Biochemist: Which surface does our 68-residue minibinder cover on HybE, the [NiFe]-hydrogenase assembly chaperone from Rhodocyclales?

Target: MSETLRKPAWTPPPVVHAGPHLDDPSRLIGDWFARVFAERMAGLPFLNPLLSVEVIGVRRVDGDWLGGLVTPWSVQLVLLPGGGTLWVDTPAGVRRRVALPVGELWFLADAGDEGLEAYQYCALGTSTEGFPDQAAARCFVAEALATVMAPPPGAPDAASPEPASPAVDRGRRALFGMGRRR

Starting binder: MKFFKYLKENFVENFLKVYKKIKEFIKEEREKGNKKKLALGFLLIDQFINDFEITKSNILILMKFEKQ

Predicted starting complex, target first:
Amino acid sequence: MSETLRKPAWTPPPVVHAGPHLDDPSRLIGDWFARVFAERMAGLPFLNPLLSVEVIGVRRVDGDWLGGLVTPWSVQLVLLPGGGTLWVDTPAGVRRRVALPVGELWFLADAGDEGLEAYQYCALGTSTEGFPDQAAARCFVAEALATVMAPPPGAPDAASPEPASPAVDRGRRALFGMGRRR
Amino acid sequence: MKFFKYLKENFVENFLKVYKKIKEFIKEEREKGNKKKLALGFLLIDQFINDFEITKSNILILMKFEKQ
């Protein structure tokens, strides 16, 4: 049972010794969340029944794995260890800042059970109800991945409006245009 | 770009809608005496509130880079 009233939905195990995934973990992620759907979430009143579990665009980031995830109840980014420096072992239920090209974003550490040992995630919204089909949800998550992997525009530009498209040397900033007074 | 606009415009309304559905689920399972689903309901509402707070914080971070 939970020791506090605010523990995550699963009674997560302690932080496990999740060794790095040497190969793309997309299948492991998909299989685990499909099992979560079948065993716990199916039939709940806030699901979007037009959606199914789909892992999207998993790639190496600073030696670890970042990808997107669509489920009937959530759209999110997921981070898994790959032996790099982006993943930091974090107890389940603890929030951390993850340094992505766009900036440092909050992720929540979660522990799975038999099938996915540990992951950290960033919810991309509060409902999936607005997605009319899987393709819309997939595109939304793909755009979120692209957004967080693009550096922000440089220092706010007081005078010079410039590229709406990304065109930076290392950081690939400005994928979604110049942010400022915005 | 459309990602940020969509997320910002629907954020609170979507939260309230889902929050109500989870509360109704909890109320129904309490009436039925289904302890397993009632416990699930409480975990879900806690997780949903946490997800909302994290998403809100990340929206604010991302918005300081968005053009008008």

Structural biologist: Its three helices cover the target's strands around W106 and Y121, the loops carrying F46 and T126, and the helix bearing F140, out to a run of prolines. Every structure and binding outcome here is computed, not measured.

Biochemist: Each round modifies the best design so far, the template. What does E53Y/K67I do?

Structural biologist: Predicted affinity is about the same, so the template stays. Binder E53 only grazes target R95, and tyrosine finds no lasting partner. Position 67, near the binder's end, makes no steady contact either way.

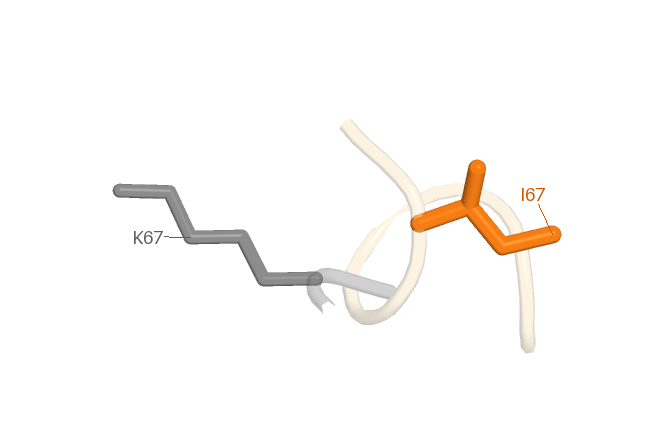
K67I, with the old binder overlaid on the new pose: the old side chain is gray, the new one orange, and no target residue (blue elsewhere) is near enough to draw. Dashes in these pictures mark polar contacts in a single prediction; the text follows the consensus of the predictions, so the two can differ.

Biochemist: And V18N/K67S?

Structural biologist: The predicted effect is neutral, and neither change is kept. In the binder's second helix, V18 rests against target F46 and S127. Asparagine instead hydrogen-bonds to S127 and the T126 backbone, and the pose shifts, perhaps an even trade of packing for polar bonds.

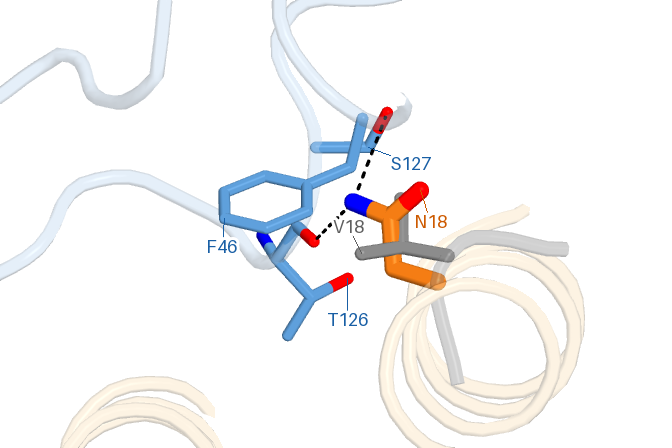
V18N beside target F46, T126 and S127.

Biochemist: What about F11T/D46K?

Structural biologist: This is expected to be a stronger binder and becomes the template. F11, in a binder loop, touches target T126 and bonds to it through the backbone, while D46, in the third helix, forms a salt bridge with target R6. Neither replacement holds a steady contact, so the contacts don't explain the gain. The pose shifts, which may matter, but neither change can be credited alone.

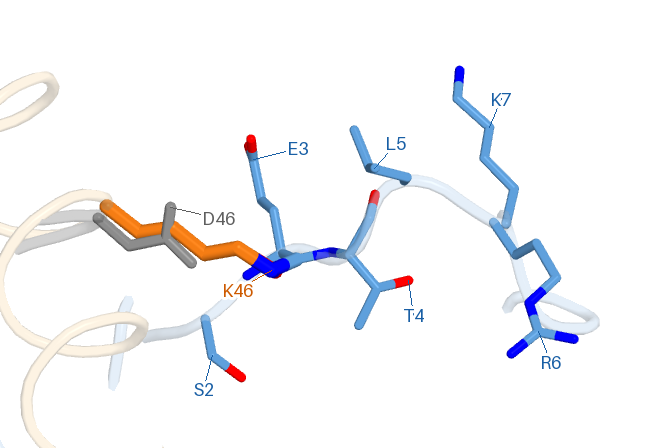
D46K with target residues S2 through K7.

Biochemist: How does L7I/N10Q fare?

Structural biologist: Predicted affinity is lower, so both are dropped. Binder position 7 touches target F140 either way. Unlike N10 in this template, glutamine meets target G125 and hydrogen-bonds to T126, but binder Q47 loses its bond to target Y121. That loss or isoleucine's different shape might outweigh the new bonds.

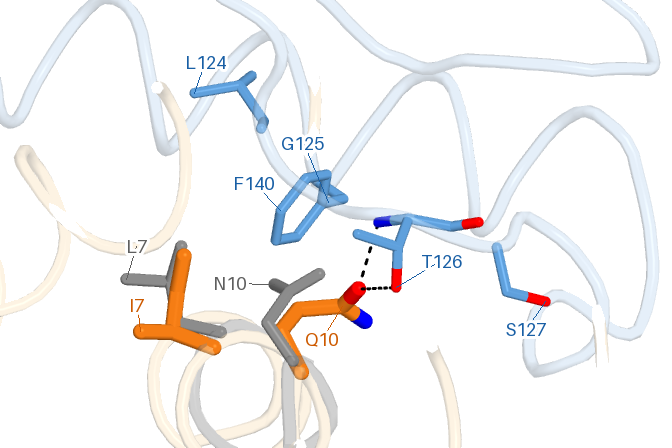
L7I/N10Q with target L124 through S127 and F140.

Biochemist: And I54A?

Structural biologist: It is predicted to strengthen binding and joins the template. In the third helix, isoleucine lies against target R95, W106 and L108, whereas alanine touches only W106. A smaller side chain may let the helix settle more comfortably against these strands.

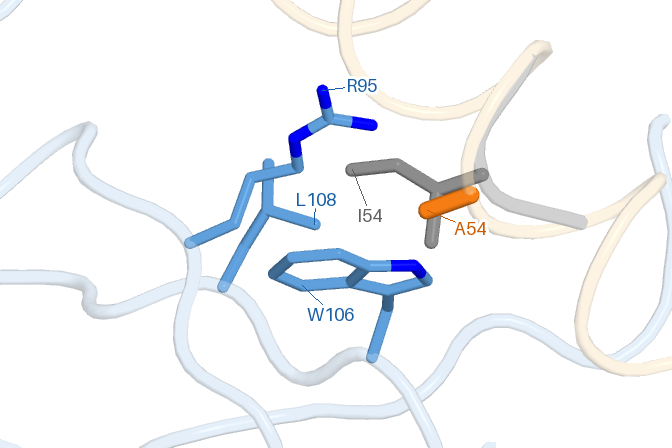
I54A facing target R95, W106 and L108.

Biochemist: What comes of K17R?

Structural biologist: Predicted affinity holds level, and the template keeps lysine. Arginine gives this previously unengaged second-helix position a salt bridge to target E129. Possibly the pairing only repays the cost of taking water away from both charges.

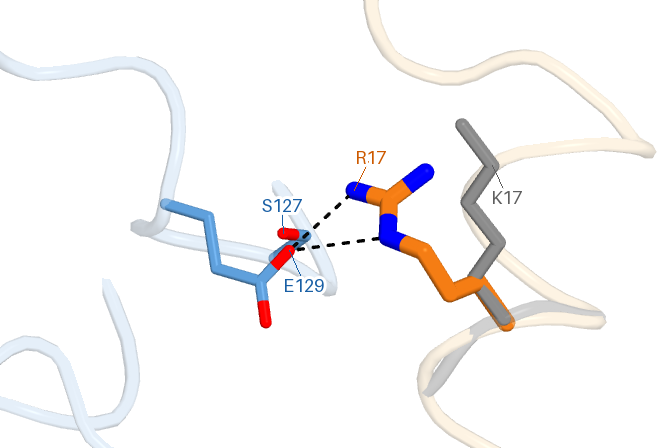
K17R near target S127 and E129.

Biochemist: And K2R/Q47R?

Structural biologist: By the model, it is about as likely to bind, so the template stands. Neither position, in the first and third helices respectively, holds on to the target before or after.

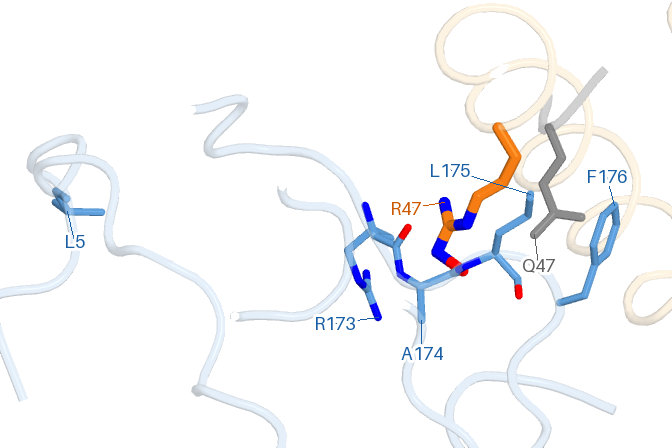
Q47R with target L5 and R173 through F176.

Biochemist: What does Y6L/I61K do?

Structural biologist: The predicted effect is strongly negative, and the pair is discarded. Binder Y6 lies against target F131 and F140, while leucine reaches only F140. Binder I61 covers target V102 and L105, while lysine turns to E104 and bonds to its backbone. Both changes give up hydrophobic contact, so either could be responsible.

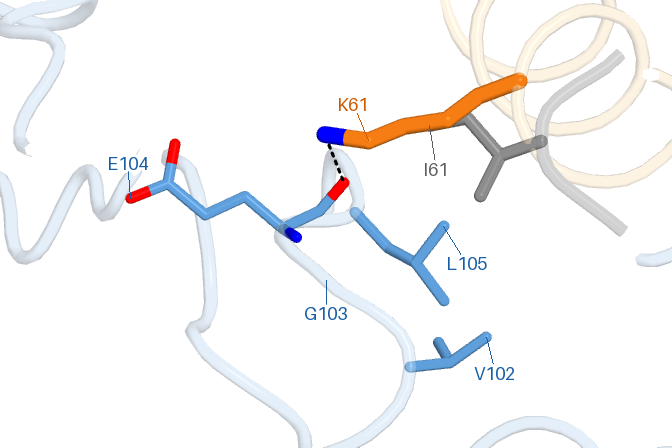
I61K beside target V102 through L105.

Biochemist: What about Q47R alone?

Structural biologist: It is expected to bind about equally well and is not kept. This time arginine forms a salt bridge with target D110 and both touches and hydrogen-bonds to Y121, while binder F15 leaves target T126. Those arginine contacts are absent alongside K2R, so they may be unreliable.

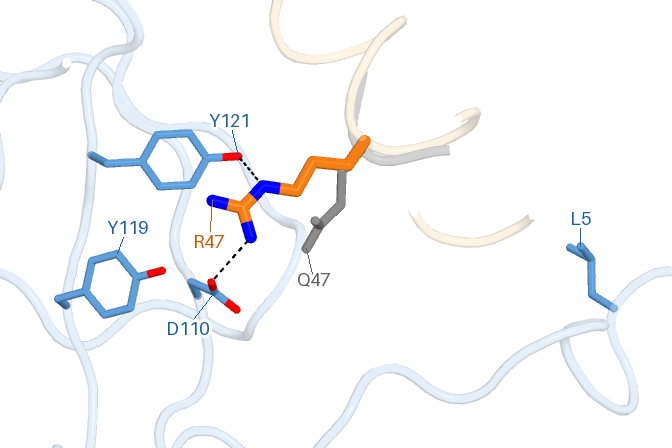
Q47R among target L5, D110, Y119 and Y121.

Biochemist: And F3H/Y6P?

Structural biologist: That is predicted to weaken binding, so the template stays. Binder F3 sits against F140, E143, A144 and T147 on the target helix, with binder Y6 on F131 and F140. Neither replacement keeps a steady contact. Lost aromatic packing is a plausible cause, and proline may also disturb the binder's first helix.

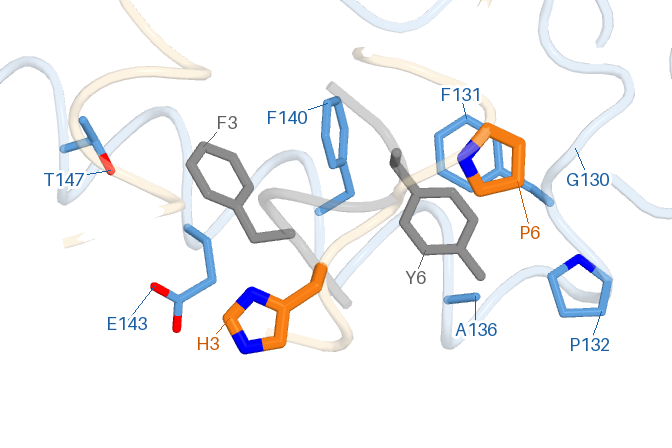
F3H/Y6P with target residues including F131, F140, E143 and T147.

Biochemist: How does F3A fare?

Structural biologist: Predicted affinity is far lower, and F3 stays. Alanine retains only target F140, and binder Y6 also loses its hold on target F131 and F140. This single change suggests that the large ring both covers the target helix and helps position its neighbours.

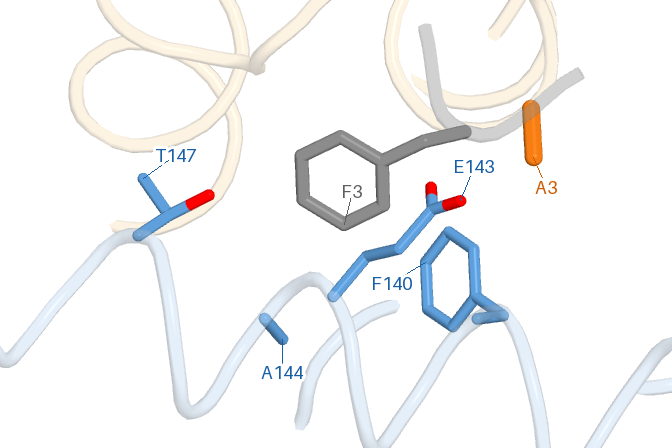
F3A against target F140, E143, A144 and T147.

Biochemist: And F3R/N14Y?

Structural biologist: It is expected to be a weaker binder and is set aside. Arginine replaces the ring's packing with a hydrogen bond to target T147. Binder N14 only brushes target T126, whereas tyrosine rests on S127 and E129. Losing F3 probably hurts again. Binder F4 now meets target F140, A144 and T147, which might cushion the loss, as might Y14.

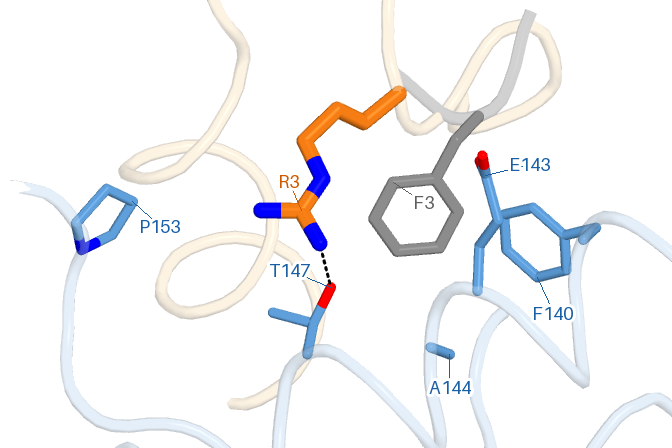
F3R with target F140, E143, A144, T147 and P153.

Biochemist: What about L43A?

Structural biologist: The predicted effect is negligible, leaving the template as it is. This third-helix leucine merely skims target L5, and alanine has no steady partner, so there seems to be little to lose.

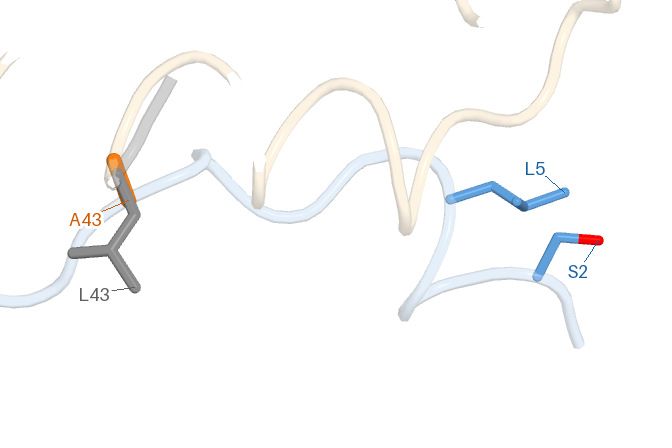
L43A near target S2 and L5.

Biochemist: And F65P?

Structural biologist: By the model, it is far less likely to bind, so F65 remains. Near the end of the third helix, the ring nestles among target V102, T147 and A150 through P153. Proline loses all of that, and the pose shifts. Proline also lacks the backbone hydrogen a helix needs, so distortion may add to the lost packing.

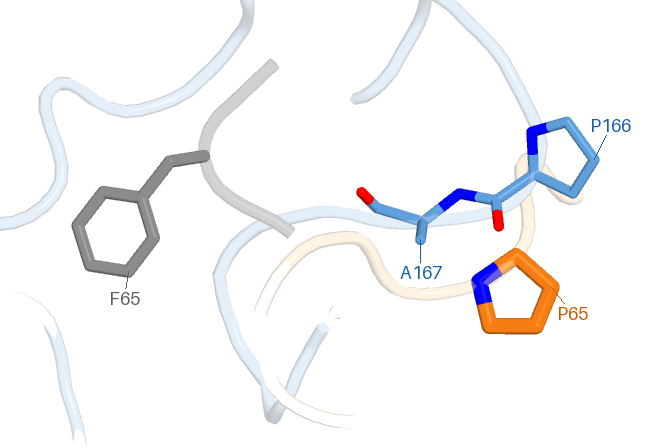
F65P near target P166 and A167, with the old binder overlaid on the new pose.

Biochemist: What does F48Y do?

Structural biologist: Predicted affinity is essentially unchanged, and the change is not adopted. Either ring, projecting from the third helix, leans on target T126. Tyrosine adds a hydrogen bond to that residue's backbone, which may simply replace one to water.

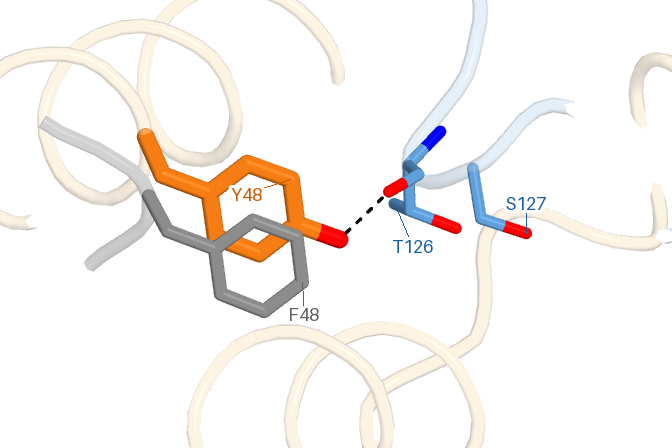
F48Y beside target T126 and S127.

Biochemist: Which design comes out best overall?

Structural biologist: The one carrying F11T/D46K/I54A. Its predicted affinity is far higher than the starting binder's, and its interface is modelled with confidence.

Final binder: MKFFKYLKENTVENFLKVYKKIKEFIKEEREKGNKKKLALGFLLIKQFINDFEATKSNILILMKFEKQ

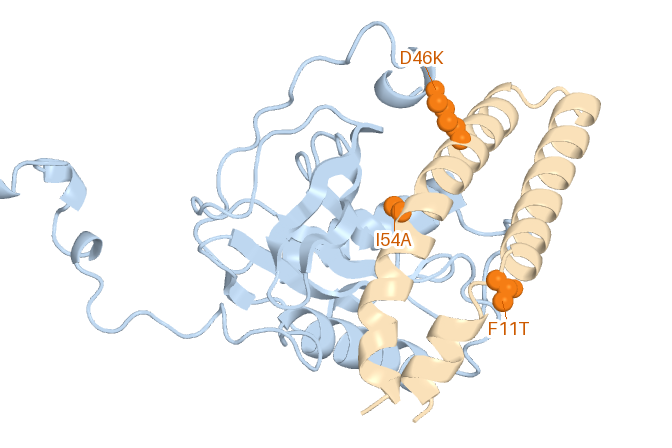
The final complex, with the target pale blue, the binder pale orange and the F11T/D46K/I54A side chains as orange spheres.

Biochemist: So what does this target want from a binder?

Structural biologist: The predictions favor large hydrophobic side chains at both ends of the binder: F3 on the target helix around F140, and F65 by the target's proline-rich loop. Binder Y6 and I61 appear to support them, though neither is changed alone. Opposite target W106, they favor a small residue at binder position 54, and they prefer T11 and K46 as a pair.

The modelled interface also places binder I22, F25 and L44 around target P45 and F46, and binder F15, F48 and F52 on target T126. Binder D51, T55 and N58 hydrogen-bond to the target's strands. Of these, only position 48 is varied, and it accepts either phenylalanine or tyrosine.

The predictions argue against small or polar replacements for F3, proline at helical contact positions, and trading hydrophobic cover for charge. Extra hydrogen bonds or salt bridges at positions 17, 18, 47 and 48 bring no clear predicted gain.